# Antibody variants against a bacterial acyltransferase

## The starting complex

The target was a bacterial acyltransferase, possibly a single domain of it: MITRKHGFADVQRPISEQGYTNAPIVIEDDVWIGFQAVILPGVTVGKGSIIGAGAVVTKDVPPYSIMGGVPARLIRQRELPSSQESRL

The starting design was an antibody Fv: VH: EVQLQESGPGLVKPGGSLSLSCAASGFTFSKSFFSWVRQTPERGLEWVAYISRGGRTDYAPSTVKGRFTVSRDNAKNTLYLQMNSLTSEDTAVYYCAAGVLRYGFALLYWGQGTLVTVSS VL: DIQMTQSPASLSASVGDRVTITCRASENIYRYLAWYQQKPGKSPKLLVYNAKYLREGVPSRFSGSGSGTDFSLTISSLQPEDFATYYCQHTLDSEGTFGSGTKLEIK

Computed backbone of the complex, before any changes:
């Protein structure tokens, strides 16, 4: 999995930074973001997820998911880790 | 030690408003998402509202949308629920709950619950 | 909305019994499912996330299984402290609905 630092997506800037405490976009570890994907303000993309090229992500994305379309929808769940690395 | 503590119980007449708060400690508030969940014996657990780490909100449709507003204050480690236009159907124990998206949307930490009673 | 249907609504069992509680989702939720335990007068406690992973500190007699629409929680050898109400919740997105619960009572 390539992390978000290898992605080619144009992350949408927050619509308003003044007057609000935040609306940051958060990309968790091991996320791949396809070319020209758009991620709306305040959205968090969960660990290990893949955002398809041209997708428009309007809601938080669960971990290990493949998202696509406009608006982005879950296409498929990726294989979950075999270990309990995600244990709480 | 993780703690979530809802504000004390409230009694409100139908049509009234009530604001709940939830004070958090023992974890990094700003990295967490939060949900409000309410419970009655008849309906069990019912998701009410969600606020993401980045402040994006979602509300249960038809029953709470438009009447309830969830917000967070990261500087005060406090989650809020503003409830307006209350009806007897809103009588429940209200829990604040927290998670981190790295582990999915599961609700990892729960408050003790606070009773909201909507009665004439 | 994704509806979560739990069964049975209640179950009587003895200490030492093997117990299985089921949960069905109205549409495919893959493995995005959590299980909670709630004792009278207490808040819910997360037991299982992503269908099969135990939260740290949860006894190994608890196990979760399933994917797609059909899920189960099994307690391999029931202990006195396991008498509680159990809820499932889909965790596909931020709007996860809960099952109606299964009350596990001592016989």
């Amino acid at each position: 999995m390539i992390t978000r630092k290898h992605g080619f997506a144009d992350v949408q800037r927050p619509i308003s930074e003044q007057g609000y405490t935040n609306a940051p976009i958060v990309i968790e570890d091991d996320v791949w973001i396809g070319f020209q994907a758009v991620i709306l303000p305040g959205v968090t993309v969960g660990k290990g997820s893949i955002i398809g090229a041209g997708a428009v992500v309007t809601k938080d994305v669960p971990p290990y998911s493949i998202m696509g379309g406009v608006p982005a929808r879950l296409i498929r769940q990726r294989e979950l880790p075999s270990s309990q690395e995600s244990r709480l | 030690e993780v703690q979530l503590q809802e504000s004390g119980p409230g009694l409100v007449k139908p049509g009234g408003s009530l604001s709940l708060s939830c004070a958090a400690s023992g974890f990094t508030f700003s990295k967490s998402f939060f949900s409000w969940v309410r419970q009655t014996p008849e309906r069990g657990l019912e998701w009410v509202a969600y606020i993401s780490r980045g402040g994006r909100t979602d509300y249960a449709p038809s029953t709470v949308k438009g009447r309830f507003t969830v917000s967070r204050d990261n500087a005060k480690n406090t989650l809020y629920l503003q409830m307006n236009s209350l009806t007897s159907e809103d009588t429940a124990v209200y829990y604040c709950a927290a998670g981190v998206l790295r582990y999915g949307f599961a609700l990892l930490y729960w408050g003790q619950g606070t009773l909201v009673t909507v009665s004439s | 909305d994704i509806q979560m249907t739990q069964s049975p609504a209640s179950l009587s069992a003895s200490v030492g019994d093997r117990v299985t509680i089921t949960c069905r989702a109205s549409e495919n939720i893959y493995r995005y499912l959590a299980w909670y335990q709630q004792k009278p007068g207490k808040s819910p406690k997360l037991l299982v996330y992503n269908a099969k992973y135990l939260r740290e500190g949860v006894p190994s007699r608890f196990s979760g299984s399933g994917s797609g629409t059909d899920f189960s929680l099994t307690i391999s050898s029931l202990q006195p402290e396991d008498f509680a109400t159990y809820y499932c919740q889909h965790t596909l997105d931020s709007e996860g609905t809960f099952g109606s619960g299964t009350k596990l009572e001592i016989k």

Structures and outcomes all came from a prediction model, so real binding may differ. HC and LC denote the binder's heavy and light chains, each numbered sequentially.

CDR-H2 lay across target Val26, Glu28, Gly42 and Asp60, while CDR-H3 reached Thr44, Pro62 and the C-terminal tail. CDR-L1 covered the target strand from Leu74 to Gln77, and LC Glu95 formed a salt bridge with target Lys59. Each variant was built on the baseline, the best design so far, and replaced it only by improving on it.

## The heavy chain near target Glu28 and Asp60

HC Arg102Asp/Gly104Ser changed an arginine that grazed target Glu28, Lys47 and Pro63, and a glycine that grazed Pro63. Predicted affinity rose, and this became the baseline. Asp102 rested against target Arg87, a complementary charge, but also sat near the like-charged Glu28, while Ser104 still only brushed Pro63. Neither mutation could be credited alone.

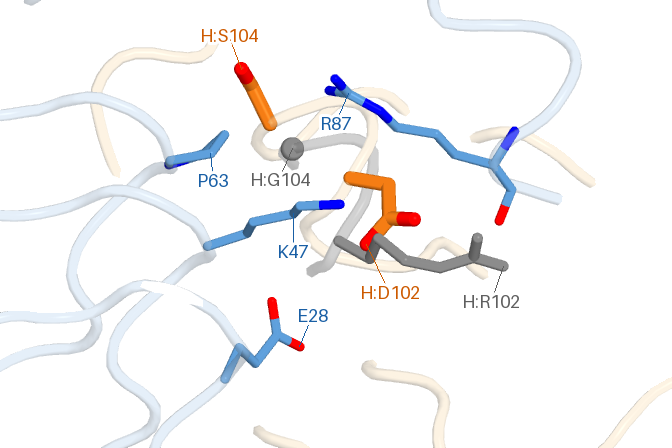
HC Arg102Asp/Gly104Ser near target Glu28, Lys47, Pro63 and Arg87, with old side chains gray, new ones orange and target residues blue. In every panel, a dashed line is a polar contact in that particular model; the text counts only contacts that most of the models share.

In HC Tyr50Thr/LC Tyr53Phe, the first tyrosine had hydrogen-bonded to target Asp60 and the second had leaned on Leu80. The pair was predicted to be harmless. Thr50 made no lasting contact and Phe53 met target Glu85. HC Leu101 moved against Asp60, perhaps compensating for the missing tyrosine.

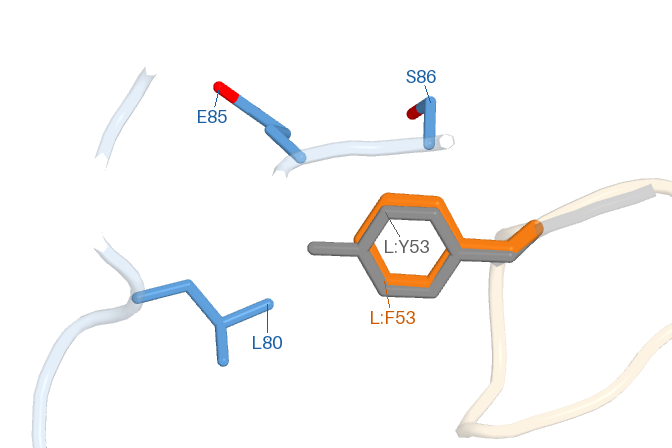
LC Tyr53Phe with target Leu80, Glu85 and Ser86, the old binder overlaid on the new pose.

HC Tyr50Glu/Asp58Leu replaced the same partner of target Asp60, along with an aspartate that skimmed Lys59. Predicted affinity fell sharply. Leu58 remained marginal, but Glu50 put a negative charge beside Asp60. Since threonine had been tolerated, repulsion seemed likelier than loss of the ring to be the cause.

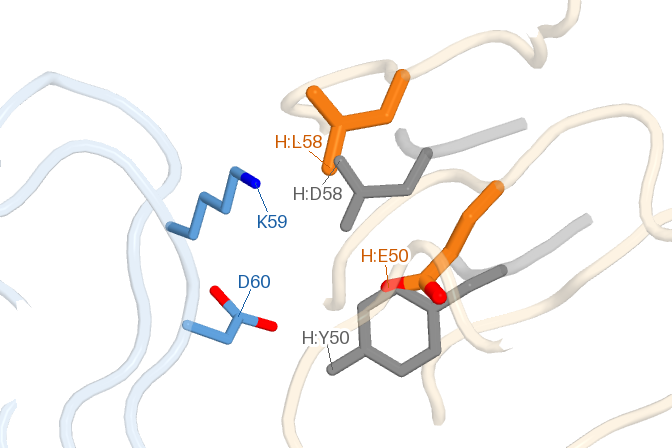
HC Tyr50Glu/Asp58Leu beside target Lys59 and Asp60.

## CDR-H3 and the surrounding loops

HC Asp102Ala/LC Leu92Gly removed the aspartate near target Glu28 and Arg87 and a leucine touching Leu74. Predicted binding held level. Ala102 lost contact and Gly92 only brushed target Pro62, suggesting that neither original side chain was essential.

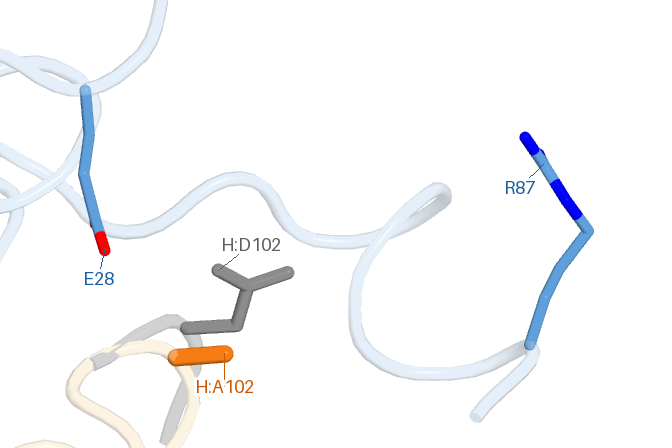
HC Asp102Ala with target Glu28 and Arg87.

HC Leu101Ala/LC Tyr53His altered residues resting on target Thr44 and Leu80, respectively. The variant underperformed in silico. Ala101 touched target Glu28 instead, and His53 just grazed Leu80 and Pro81. Reduced nonpolar contact may have been the cost, though the two effects were not separated.

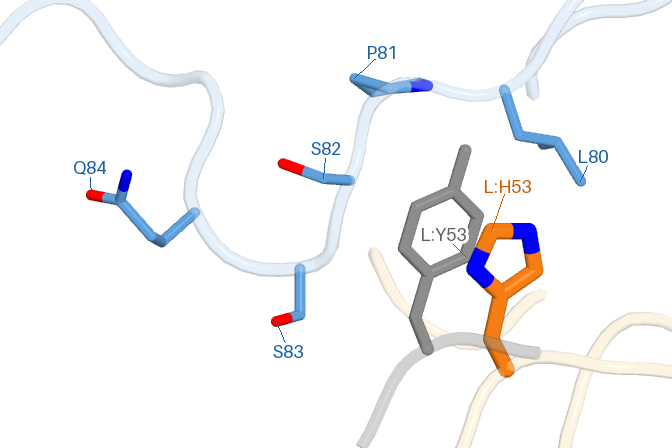
LC Tyr53His beside target Leu80 through Gln84.

HC Gly54Leu/Ser104Asn enlarged a glycine lying lightly against target Pro24, Gly42 and their neighbors, and the serine near Pro63. This was predicted to weaken binding. Leu54 gained contact with target Pro24 through Val26, and Asn104 stayed peripheral. However, HC Ser52 lost its hydrogen bond to target Gly42 and HC Arg56 its salt bridge to Asp60, so the added bulk may have displaced CDR-H2.

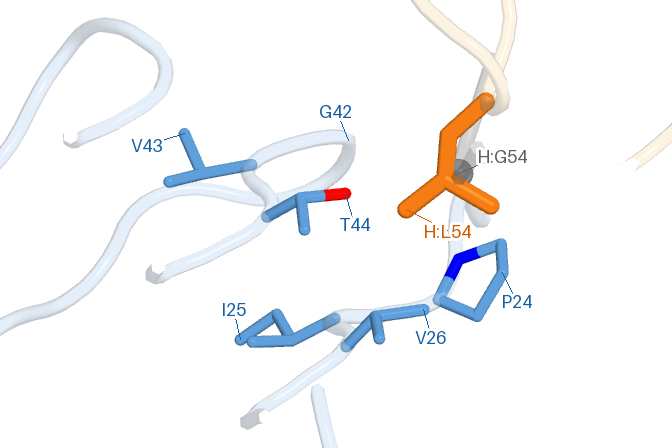
HC Gly54Leu among target Pro24, Ile25, Val26, Gly42 and Thr44.

HC Tyr103His/LC Asn50Pro changed the residues touching target Leu88 and Leu80, respectively. Predicted affinity was about the same. His103 kept the Leu88 contact, while Pro50 and LC Tyr53 loosened from Leu80. This edge of the site appeared forgiving.

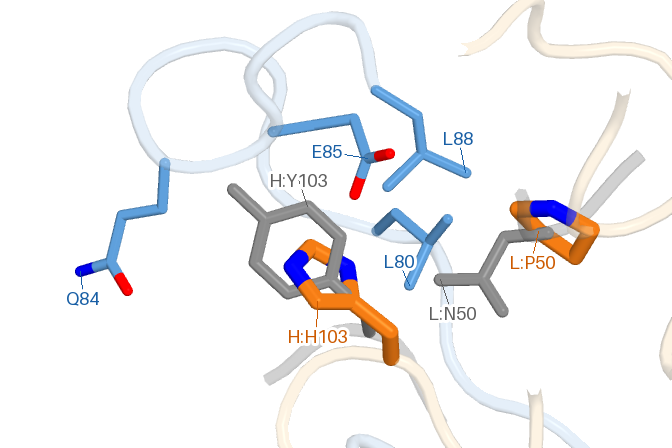
HC Tyr103His/LC Asn50Pro near target Leu80, Gln84, Glu85 and Leu88.

## Around target Gly42, Lys59 and Leu80

HC Tyr50Pro/LC Glu95Tyr replaced the hydrogen-bond partner of target Asp60 and the salt-bridge partner of Lys59. The combination was predicted to be harmful. Pro50 made no stable contact, and Tyr95 lay against Lys59 without matching its charge. Either the lost ion pair or proline's backbone constraint could have been responsible.

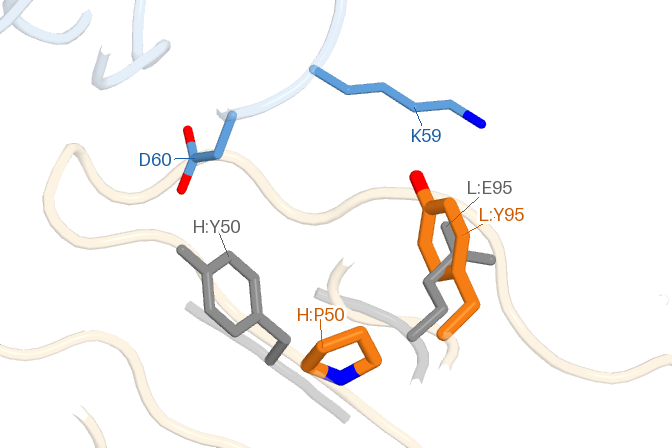
LC Glu95Tyr/HC Tyr50Pro beside target Lys59 and Asp60.

HC Arg56Gly/LC Tyr53Asn removed an arginine that touched target Gly42 and Lys59 and paired with Asp60, plus the tyrosine on Leu80. The variant matched the baseline in silico. Gly56 formed a backbone-to-backbone hydrogen bond with target Gly42, and Asn53 met Ser83. The arginine's salt bridge therefore looked dispensable.

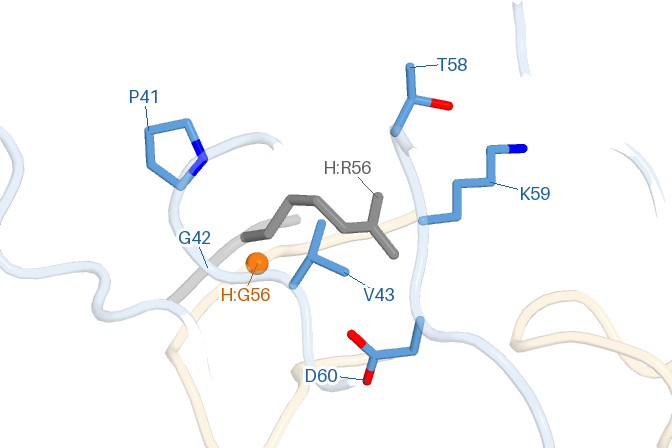
HC Arg56Gly near target Pro41, Gly42, Lys59 and Asp60.

HC Asp102Ala/LC Tyr53Asn again removed the contacts with target Arg87 and Leu80 made by those side chains. Predicted binding changed little. Ala102 merely skimmed Arg87 and Asn53 had no stable partner. Such tolerance at LC 53 suggested that HC Leu101Ala had been the costlier half of its earlier pair.

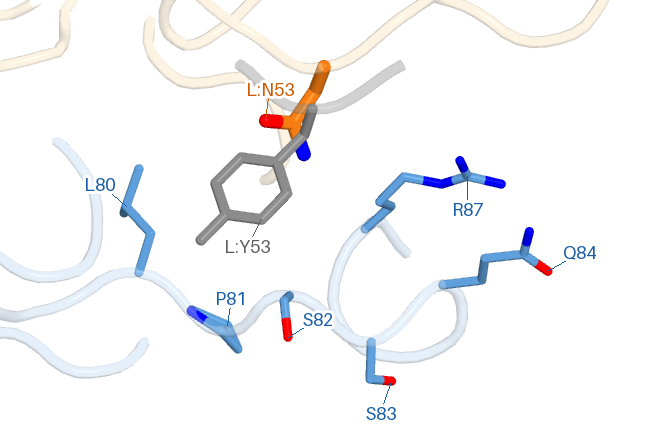
LC Tyr53Asn near target Leu80 through Gln84, and Arg87.

HC Arg53Ser/Arg56Lys exchanged the arginine that lay on target Val26 and paired with Glu28, and the one paired with Asp60. Predicted affinity fell. Ser53 hydrogen-bonded to target Thr44, while Lys56 touched Gly42 and Val43 and bonded to the Thr58 backbone. Because position 56 had tolerated glycine, losing Arg53 was the likelier cause.

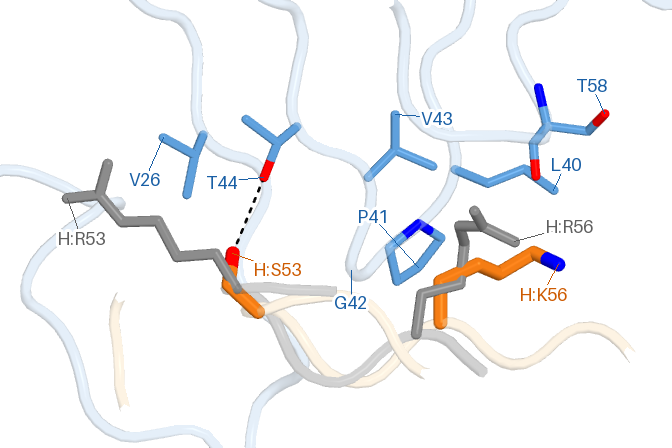
HC Arg56Lys/Arg53Ser with target Val26, Gly42, Val43, Thr44 and Thr58.

HC Arg56Ala/LC Arg55Tyr changed the arginine spanning target Gly42, Lys59 and Asp60, and another with no lasting target contact. The variant outperformed the baseline in silico and replaced it. Ala56 sat against Gly42, and Tyr55 stayed out of contact. A methyl group may suit that backbone surface better than a long, flexible cation, though an indirect effect of Tyr55 remained possible.

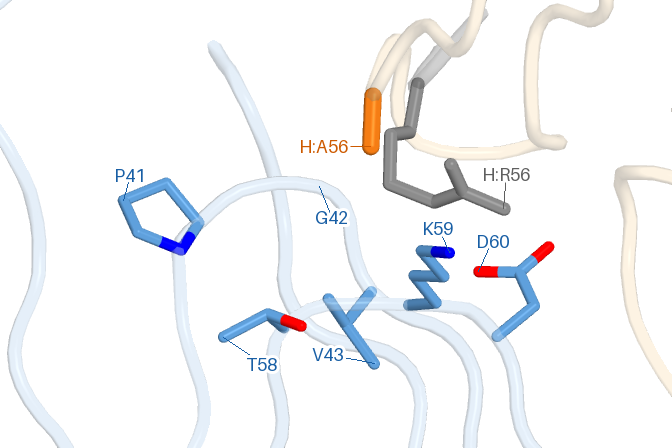
HC Arg56Ala near target Pro41, Gly42, Lys59 and Asp60.

## The target surface from Lys59 to the tail

HC Asp102Arg/LC Ile29Val reverted the aspartate near target Glu28 and shortened an isoleucine that had no stable contact. The result was predicted to be neutral. Arg102 skimmed target Pro63 and the tail, and Val29 made no contact. Charge at HC 102 thus seemed unimportant, hinting that Ser104 had contributed to the first gain.

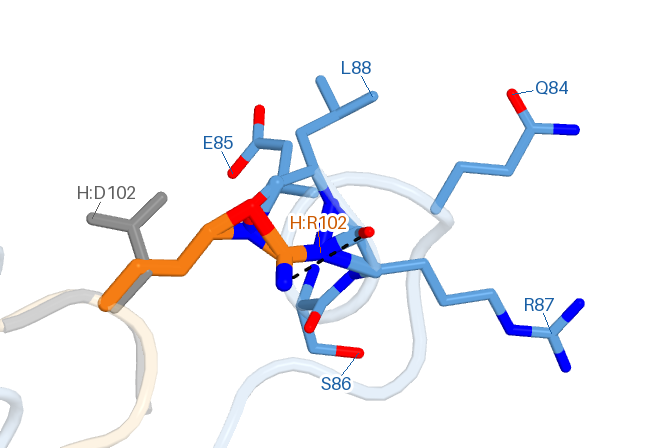
HC Asp102Arg beside target Gln84 through Leu88.

HC Ser104Asn/LC Leu54Ile altered light contacts with target Pro62 and Pro63, and with Leu88, respectively. The variant underperformed in silico. Asn104 grazed the same prolines and Ile54 lost contact. HC Phe105 left target Val61, and LC Arg31 lost hydrogen bonds to the Tyr64 and Arg78 backbones. Both Asn104 variants had now fared worse, suggesting limited room there.

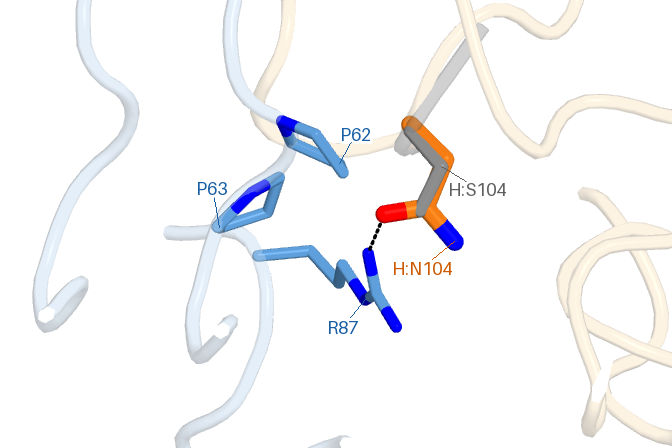
HC Ser104Asn near target Pro62, Pro63 and Arg87.

HC Ala56Thr/LC Glu95Trp replaced the alanine on target Gly42 and the glutamate paired with Lys59. Predicted affinity dropped steeply. Thr56 hydrogen-bonded to the target Pro41 and Gly42 backbones, but Trp95 found no partner. Although HC Asp58 took over the Lys59 salt bridge, HC Tyr50 and Phe105 loosened their packing. The bulky indole may have disturbed this patch.

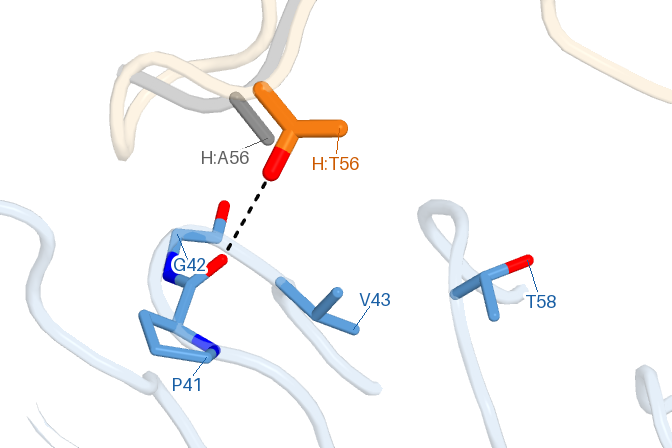
HC Ala56Thr beside target Pro41, Gly42, Val43 and Thr58.

HC Phe105Leu/LC Asn50Tyr changed the ring covering target Asp60, Val61 and Pro62, and an asparagine grazing Leu80. This was predicted to weaken binding greatly. Leu105 only brushed Pro62, Tyr50 skimmed target Pro63 and Gln77, and LC Arg31 lost hydrogen bonds to the target backbone. Leucine probably could not replace the ring's broad face, though crowding by the new tyrosine may have contributed.

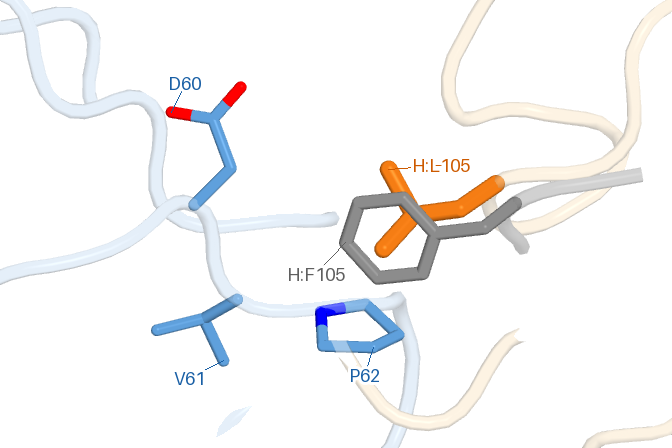
HC Phe105Leu against target Asp60, Val61 and Pro62.

HC Tyr103Gln/LC Tyr30His exchanged a tyrosine by then lacking stable contact, and one that lay on target Leu74 and Gln77 and hydrogen-bonded to the Ile75 backbone. The pair was predicted to be harmful. Gln103 grazed target Leu88, while His30 kept only Leu74. The shorter ring's lost grip on the strand was the likelier explanation.

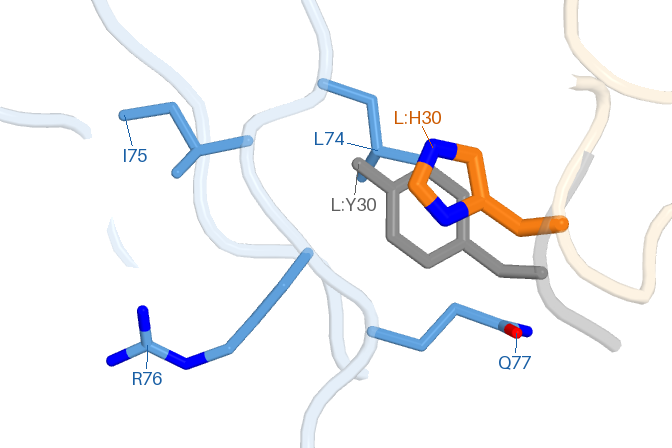
LC Tyr30His along target Leu74 through Gln77.

## The resulting complex

The best design carried HC Arg56Ala/Arg102Asp/Gly104Ser and LC Arg55Tyr. It far outperformed the start in silico, and its interface was predicted with confidence.

Its sequence was: VH: EVQLQESGPGLVKPGGSLSLSCAASGFTFSKSFFSWVRQTPERGLEWVAYISRGGATDYAPSTVKGRFTVSRDNAKNTLYLQMNSLTSEDTAVYYCAAGVLDYSFALLYWGQGTLVTVSS VL: DIQMTQSPASLSASVGDRVTITCRASENIYRYLAWYQQKPGKSPKLLVYNAKYLYEGVPSRFSGSGSGTDFSLTISSLQPEDFATYYCQHTLDSEGTFGSGTKLEIK

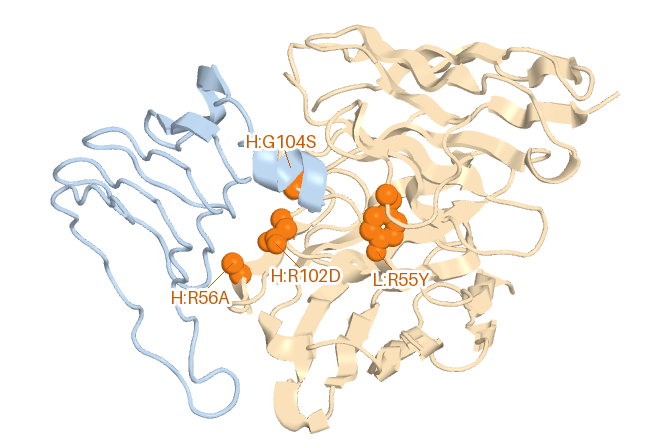
The whole final complex, with the target pale blue, the binder pale orange and side chains differing from the start as orange spheres.

## What the target wants

The predictions favored aromatic rings at HC 105, over target Asp60 to Pro62, and at LC 30, where tyrosine also reached the Ile75 backbone. They favored keeping LC Glu95 opposite target Lys59, HC Arg53 over Val26 and HC Leu101 against Thr44. LC Arg31 and Tyr32 hydrogen-bonded to the target backbone but were never varied.

Small residues suited HC 54, 56 and 104, with glycine, alanine and serine in the best design. HC 102 and LC 53 accepted varied chemistry.

The predictions argued against an acid at HC 50 beside target Asp60, aromatic bulk at LC 95, leucine at HC 54 and asparagine at HC 104. Because every mutation came paired with another, these assignments remained inferences.